# Nanobody mutants against a Mesorhizobium DUF6894 protein

The target was a DUF6894 domain-containing protein from an unclassified Mesorhizobium.

Target sequence: MTRYFFHVDNGTFIPDEDGVDLPDLDAARMEAVRAAGEMINDAKQSFWDHMTPWIMNVTDDQDRLLFTLQFAAKVPSGEARYIPGSSEHETKNPPDGASG

Starting nanobody (VHH), numbered sequentially along the chain: EVQLLESGGGEVQPGGSLRLSCAASGFTIGYSFTSWYRQAPGKQREWVSTINVDGDTDYAESVKGRFTISRDNAKNTLYLQMSSLRAEDTAVYYCAKGDHMFVYDIRSEESYGYWGQGTLVTVKP

In silico complex, binder last:
């Protein structure tokens, strides 16, 4: 059992002061997905009102960052059509995430 | 050393109002999932209302439109504003802090590891 901390930043930083005791990292990954789903679903209108990425940073009890979950919405700035099985309308330049 | 201290209970006439307070220490109420529960004589403890870490609120059907949960992060205090009180609202009211900043079932007592001692609300017949 290790205590994992699920810190949230949804435009407002919400530290996890309690933590959750889980047997291993795989359990922490499953709990992170479940918890993120619950919190995002409970965030009624605020996700769309802010349009900021919803971020969960998961640490152990020594503050080591183990992984990050992110949930975000993008609204096209101009006309864009969805072509099934393709995302090429977004590949004009390498995305910033390709450098990270 | 998480502590929860309820106050504001008392006797009230039907249709009256009360404001319950829960002074919290040992944790930050604005980063917590906190709820009010109540236990009427001869009944199981039941969920009344929750305020989550984002400040979103939820209520039991029996109290919707009459009760309002809120918090004051500067005072580290949870509130329950009760209005249009009825005899069936007579109960000991407890504030509770979740074990985690998120809970699977907000209506399950097992989601809450920390409880106050309770404050009695009596609505006279």
């Amino acid at each position: 059992m290790t205590r994992y901390f699920f810190h949230v930043d949804n435009g407002t930083f919400i530290p996890d002061e309690d933590g959750v005791d889980l047997p291993d990292l795989d359990a922490a990954r499953m709990e992170a997905v479940r918890a993120a789903g619950e919190m995002i679903n409970d965030a009624k209108q605020s996700f769309w009102d802010h349009m900021t990425p919803w971020i969960m940073n998961v640490t152990d009890d020594q503050d080591r960052l183990l992984f990050t979950l992110q949930f975000a919405a993008k609204v096209p700035s101009g006309e864009a059509r969805y072509i099934p099985g393709s995302s090429e309308h977004e590949t004009k330049n390498p995305p910033d995430g390709a450098s990270g | 050393e998480v502590q929860l201290l309820e106050s504001g209970g008392g006797e009230v006439q039907p249709g009256g109002s009360l404001r319950l307070s829960c002074a919290a220490s040992g944790f930050t109420i604005g980063y917590s999932f906190t709820s009010w529960y109540r236990q009427a004589p001869g009944k199981q403890r039941e969920w009344v209302s929750t305020i989550n870490v984002d400040g979103d609120t939820d209520y039991a059907e029996s109290v919707k439109g009459r009760f309002t949960i809120s918090r004051d992060n500067a005072k580290n205090t949870l509130y329950l504003q009760m209005s249009s009180l009825r005899a069936e609202d007579t109960a000991v009211y407890y504030c509770a802090k979740g074990d985690h900043m998120f809970v699977y079932d907000i209506r399950s007592e097992e989601s809450y590891g920390y409880w106050g001692q309770g404050t009695l609300v009596t609505v006279k017949p």

All structures, and every gain, loss or preservation of binding, were computed rather than measured.

## CDR2, CDR1 and the target's Asn10–Glu17 stretch

The first mutant, D54S in CDR2, was classed as neutral for predicted affinity. The binder's Asp54 had made a hydrogen bond to target Asn10, whereas serine found no lasting partner. That bond was apparently worth little, as is common where water can serve either side equally well. The starting nanobody remained the template, the best design so far and the parent of the next mutant.

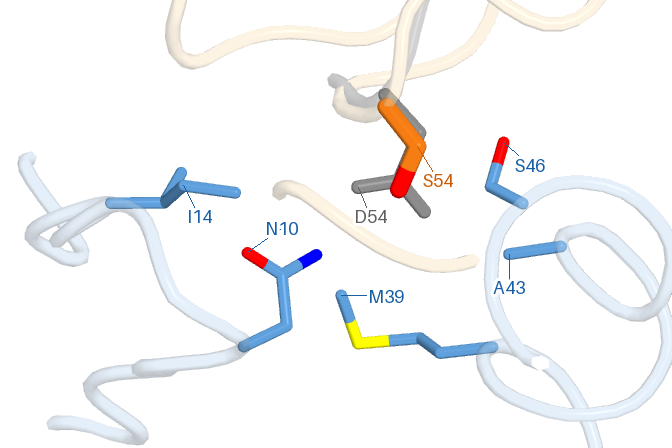
D54S, with the old side chain in gray, the new one in orange, and target residues Asn10, Ile14, Met39, Ala43 and Ser46 in blue. Here and below, any dashes link polar atoms that lie close in one sampled model; the description keeps to bonds found in a majority of the models.

For Y31R in CDR1, predicted affinity was lower than the template's. Tyr31 had rested against Ile14, Pro15 and Glu17 in a target loop, and arginine could not be placed reliably. Although a positive charge near Glu17 looks reasonable, a flexible chain was probably a poor substitute for a ring lying on isoleucine and proline. Tyrosine stayed.

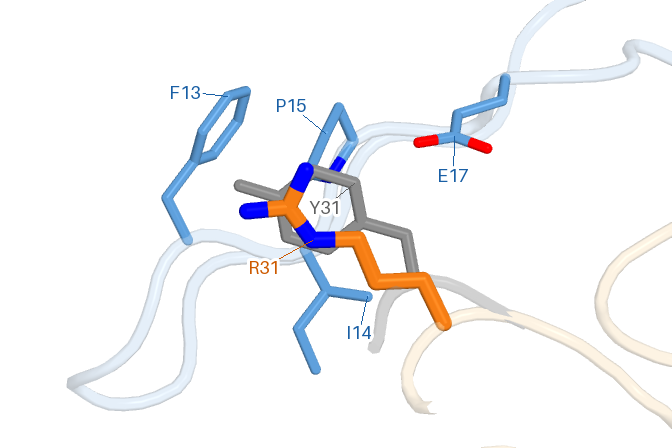
Y31R beside target Phe13, Ile14, Pro15 and Glu17.

Taken alone, D54L was predicted to bind more tightly than the template. Leucine gave up the hydrogen bond to target Asn10 and settled against Met39 on a target helix. In CDR3, His100 gained a hydrogen bond to target Asp16 and packing with Asp16 and Gly19, while Met101 lost target Val8. Since replacing the aspartate with serine had changed little, the benefit probably came from adding a hydrophobic partner for the methionine. D54L entered the template.

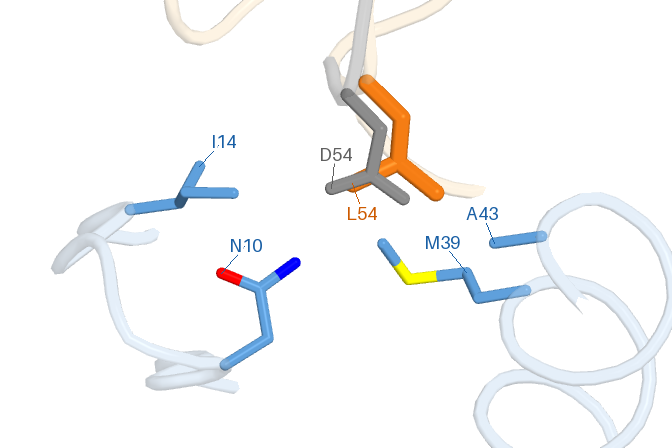
D54L among target Asn10, Ile14, Met39 and Ala43.

Y31S was a predicted regression from this new template and was set aside. Serine only grazed target Ile14 and Pro15 and lost the tyrosine's contact with Glu17. It retained a hydroxyl but had little carbon surface or reach, so it presumably left much of the loop uncovered.

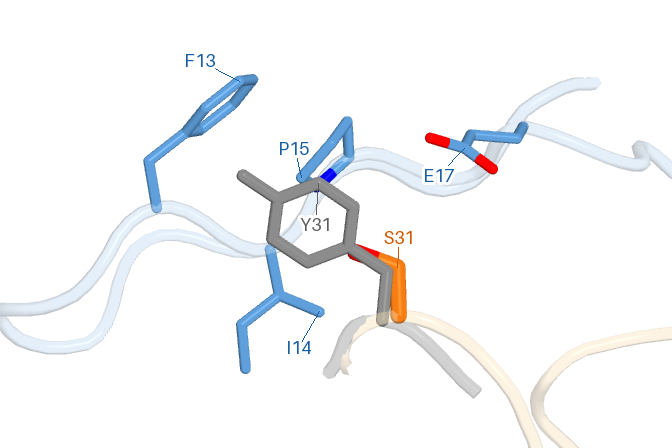
Y31S with the target loop residues Phe13, Ile14, Pro15 and Glu17.

When Y31I was modeled, the complex was strongly destabilized, and the template kept Tyr31. In place of the ring's contacts with target Ile14, Pro15 and Glu17, there was no well-defined position for isoleucine. Hydrophobicity alone seemed insufficient here. A β-branched side chain may fit badly where a flat ring fits well, though the contacts did not explain why it fared worse than serine.

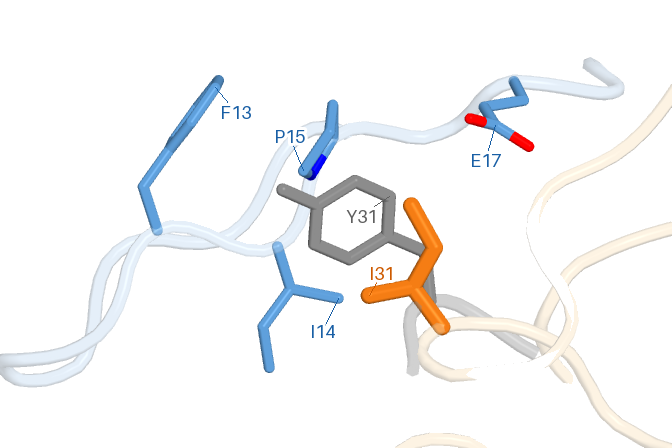
Y31I near target Phe13, Ile14, Pro15 and Glu17.

The CDR1 double mutant T28R/Y31L was computed to be strongly affinity-reducing and was dropped. Thr28 had held target Glu17 through both backbone and side-chain hydrogen bonding, next to the Tyr31 packing site. Neither replacement could be positioned with confidence. Both holds on the loop had been altered together, so the loss could not be divided between them.

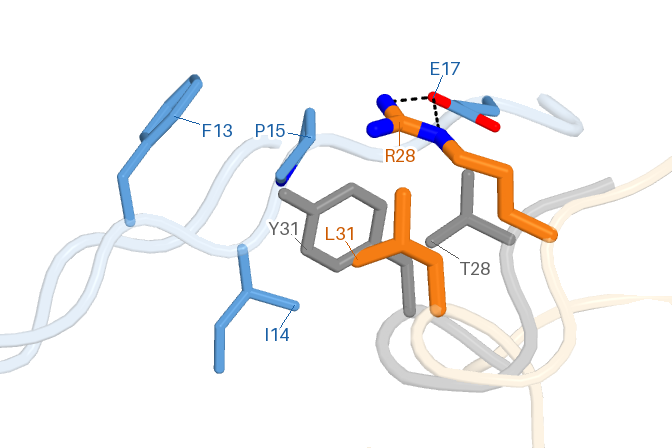
T28R/Y31L alongside target Phe13, Ile14, Pro15 and Glu17.

## Around the target's Asp42, Glu17 and Ile14

D56Y in CDR2 was classed as neutral for predicted affinity, leaving the template unchanged. Asp56 had only brushed target Asp42, while tyrosine lay against both Asp42 and Ala43. The added contact brought no evident benefit, perhaps because covering a carboxylate with a ring displaces water without supplying a countercharge.

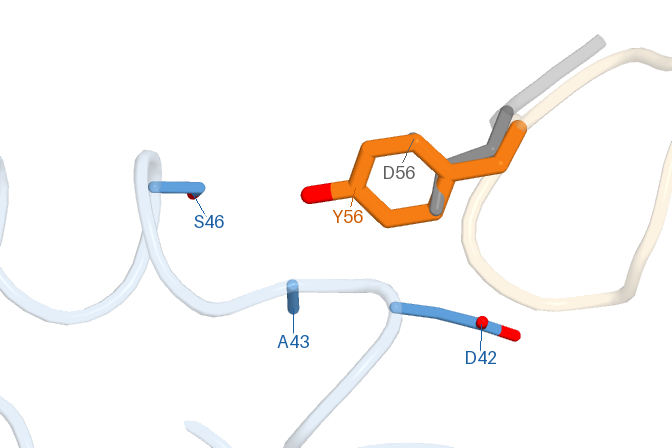
D56Y with target Asp42, Ala43 and Ser46.

With T28F, predicted affinity fell far below the template's, so threonine was retained. Its hydrogen bonding to target Glu17 gave way to a phenylalanine whose position was uncertain. The ring is much bulkier and has no hydroxyl to offer a carboxylate. This single mutation showed that position 28 was sensitive in its own right, and suggested that it suited a small hydrogen-bond donor.

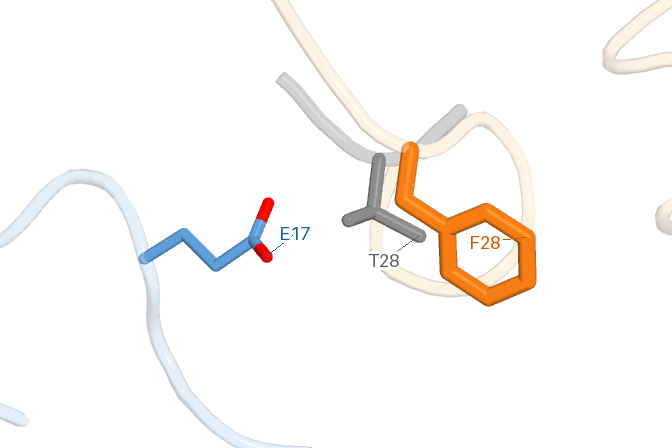
T28F next to target Glu17.

On its own, V53F in CDR2 was expected to bind about as tightly as the template. Valine had made glancing contact with target Ile14 and Met39, and phenylalanine packed more fully against Ile14 alone. There seemed to be room for a larger hydrophobic group but little reward for it, and Val53 stayed.

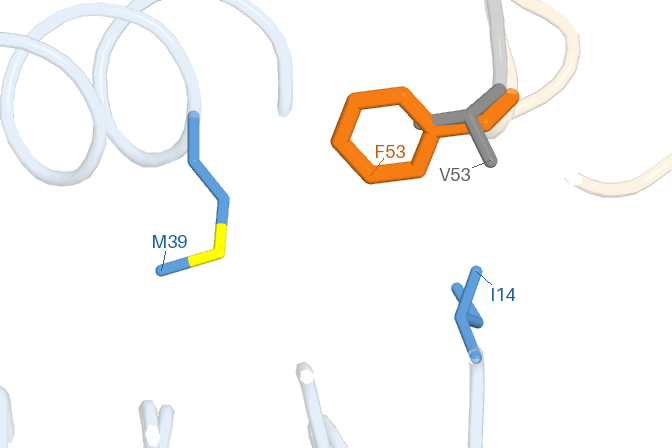
V53F with target Ile14 and Met39.

## Charged residues on the target's helical surface

The CDR3 double mutant D99K/Y104R was a predicted improvement on the template. Asp99 had sat at the edge of target Asp18, and lysine stayed in similarly light contact with Asp18 and Gly19, but the charge reversal plausibly eased repulsion from this acidic loop. Tyr104 had only skimmed target Arg34. Arginine packed against that residue, despite their like charges, and formed a salt bridge with target Glu31. Either mutation could have supplied the gain, and both were carried forward.

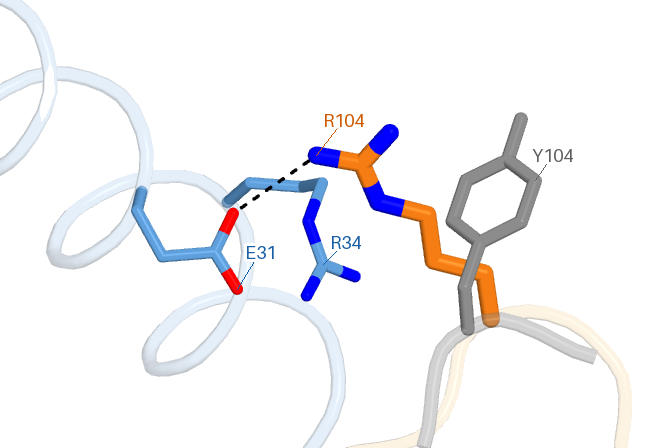
Y104R, from the D99K/Y104R mutant, with target Glu31 and Arg34.

When D56K was modeled, the complex was stabilized. Where the binder's aspartate had hardly met target Asp42, lysine lay against it and formed a salt bridge, and the binder's Asn52 gained a hydrogen bond to the same residue. The comparison with D56Y was useful: tyrosine had also removed the negative charge and added packing, without benefit. The positive charge was therefore the likely difference, and D56K joined the template.

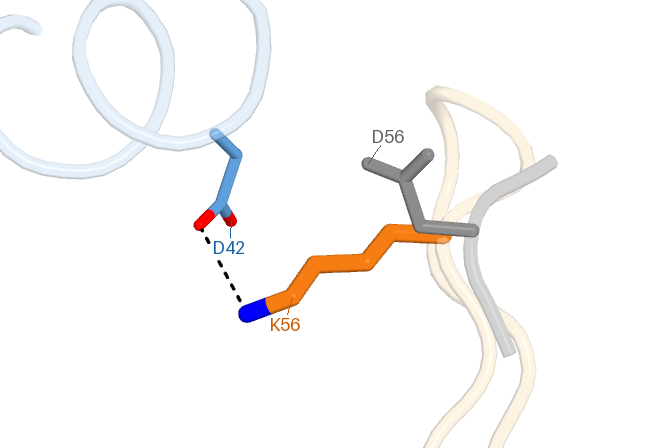
D56K beside target Asp42.

## CDR3 from Arg34 to Val20 on the target

R104P was computed to be affinity-neutral and was not adopted. Proline lost the salt bridge to target Glu31 and kept only a marginal contact with Arg34, but it also removed the close approach of two positive charges. The binder's His100 meanwhile traded its hydrogen bond to the target's Gly19 backbone for one to Asp16, and packed against Phe6 and Asp16. These effects may have canceled. The Glu31 bridge thus looked dispensable, and the earlier double mutant may have owed more to Lys99 or to the removal of Tyr104.

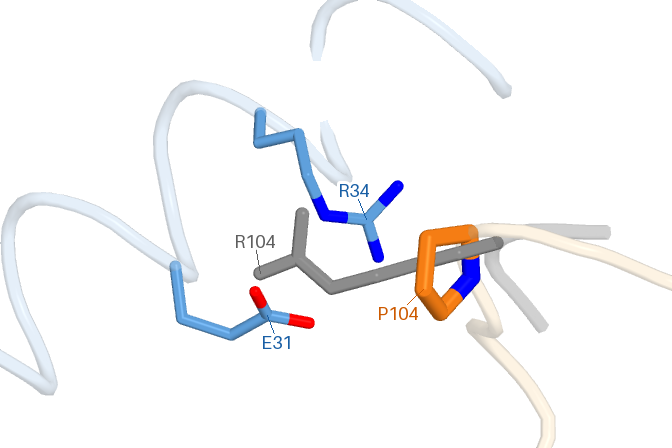
R104P near target Glu31 and Arg34.

H100T was likewise classed as neutral for predicted affinity, and histidine stayed. Threonine preserved the packing against target Val20 but not the hydrogen bond to the Gly19 backbone, and the binder's Phe102 lost touch with target Phe6. A smaller residue seemed adequate here, possibly because it still reached Val20.

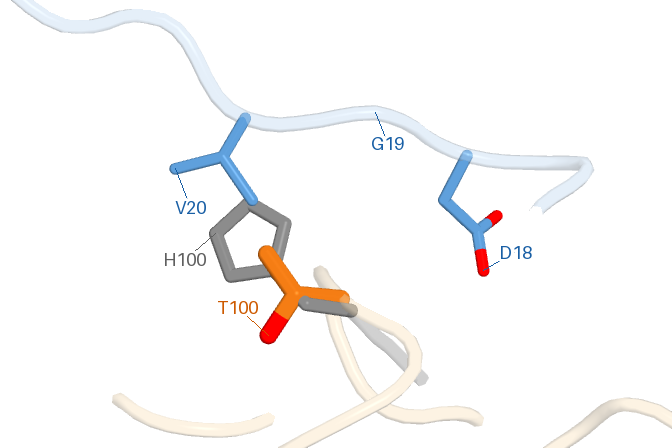
H100T with target Asp18, Gly19 and Val20.

For F102S, predicted affinity was similar to the template's. Phe102 had occupied a hydrophobic patch formed by target Phe6, Ala35, Met39 and Met56. Serine kept only Ala35 from that set, but added backbone and side-chain hydrogen bonding with target Arg34. The binder's His100 again exchanged its Gly19 bond for contacts with target Asp16 and Phe6, and Met101 left target Ile14. The new interactions may have paid for the missing ring, a reminder that a well-packed residue need not be indispensable. The template kept Phe102.

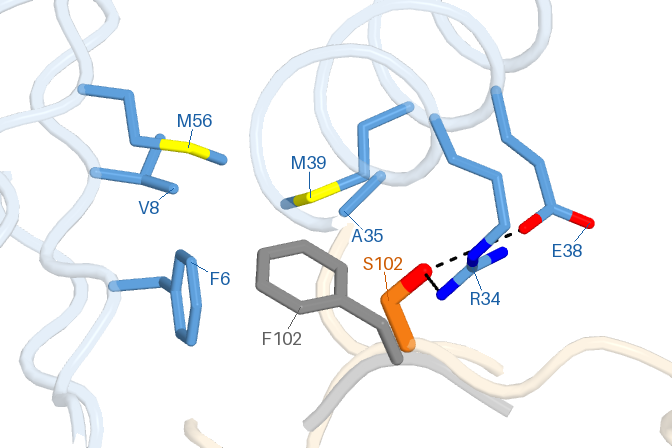
F102S among target Phe6, Val8, Arg34, Ala35, Glu38, Met39 and Met56.

## CDR1, CDR3 and the target's acidic loop

Taken alone, F33T in CDR1 was predicted to bind more tightly than the template. Neither phenylalanine nor threonine made a persistent contact with the target. The visible difference was at the binder's His100, which released the target's Gly19 backbone, hydrogen-bonded to Asp16 and packed against both residues. Removing a bulky ring may have let the binding loops settle differently, but direct contacts did not explain the gain. F33T was carried forward.

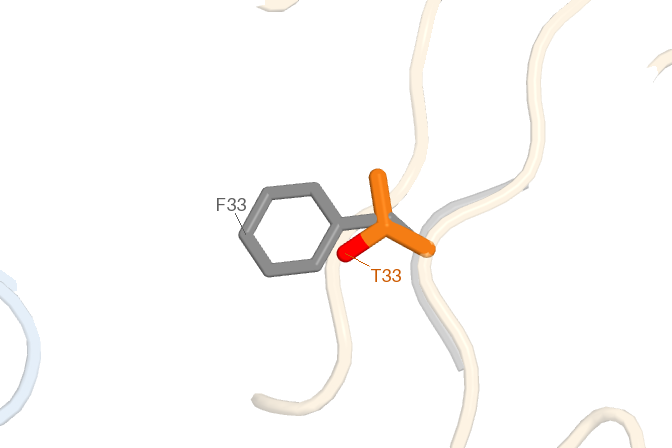
F33T in the binder, with no target residue close enough to be drawn.

Y31K was a predicted regression from that template and was discarded. Of the tyrosine's target partners, Ile14, Pro15 and Glu17, lysine retained only Pro15, and it formed no salt bridge with the glutamate. As with arginine, a positive charge apparently could not replace the broad face of the ring.

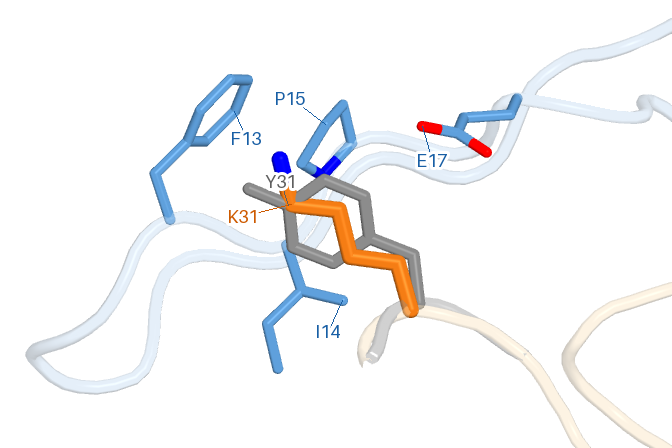
Y31K with target Phe13, Ile14, Pro15 and Glu17.

When K99P/H100A was modeled in CDR3, the complex was strongly destabilized. Lys99 had lightly contacted target Asp18 and Gly19, and proline grazed only Asp18. Alanine lost the histidine's hydrogen bond to target Asp16 and its packing with Asp16, Gly19 and Val20, leaving faint contacts with Asp16 and Asp18. The rest of CDR3 shifted too: Met101 gained target Phe6, Val8 and Met39, while Phe102 lost Met39 and Met56, and Arg104 no longer packed against Arg34. The lost charge, the shortened side chain and proline's constraint on the backbone could all have contributed. Neither mutation was tested alone, and neither was kept.

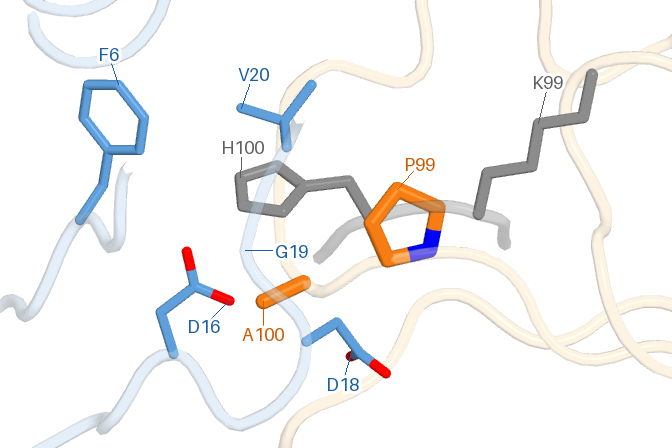
K99P/H100A with target Phe6, Asp16, Asp18, Gly19 and Val20.

## The whole interface

The best design was F33T/D54L/D56K/D99K/Y104R. It was predicted to bind far better than the starting nanobody, and its interface was modeled with confidence.

Its sequence: EVQLLESGGGEVQPGGSLRLSCAASGFTIGYSTTSWYRQAPGKQREWVSTINVLGKTDYAESVKGRFTISRDNAKNTLYLQMSSLRAEDTAVYYCAKGKHMFVRDIRSEESYGYWGQGTLVTVKP

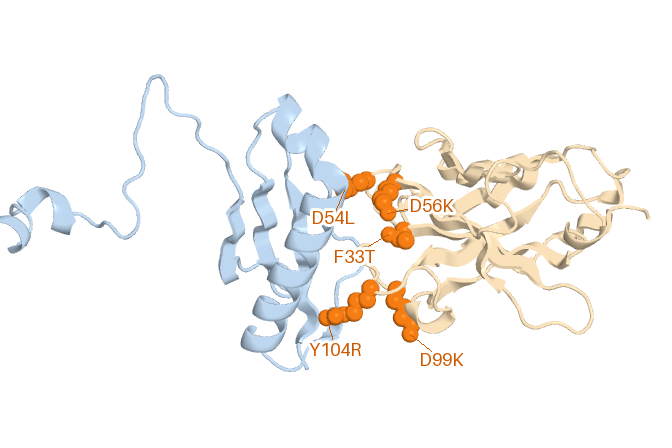
The final complex, with the target in pale blue, the binder in pale orange and the side chains that differ from the start as orange spheres.

The predictions favored a binder that held the target's Ile14–Glu17 loop through CDR1, with a small hydrogen-bonding threonine at position 28 and an aromatic tyrosine at 31. In CDR2 they favored a hydrophobic leucine at 54 against target Met39 and a positive lysine at 56 beside target Asp42, although the final model showed that pair packing without the salt bridge. Threonine was preferred to phenylalanine at 33, apparently for indirect reasons.

In CDR3, the favored design faced target Asp18 with Lys99, which arrived together with Arg104, and with Lys97, whose salt bridge was present in both the starting and final models but was never tested. Position 100 accepted histidine or threonine, both of which reached target Val20, and positions 102 and 104 each tolerated a very different residue. The predictions argued against bulky side chains at 28, replacing the ring at 31 with a small, aliphatic or basic residue, leaving aspartate at 54 or 56, and combining proline at 99 with alanine at 100.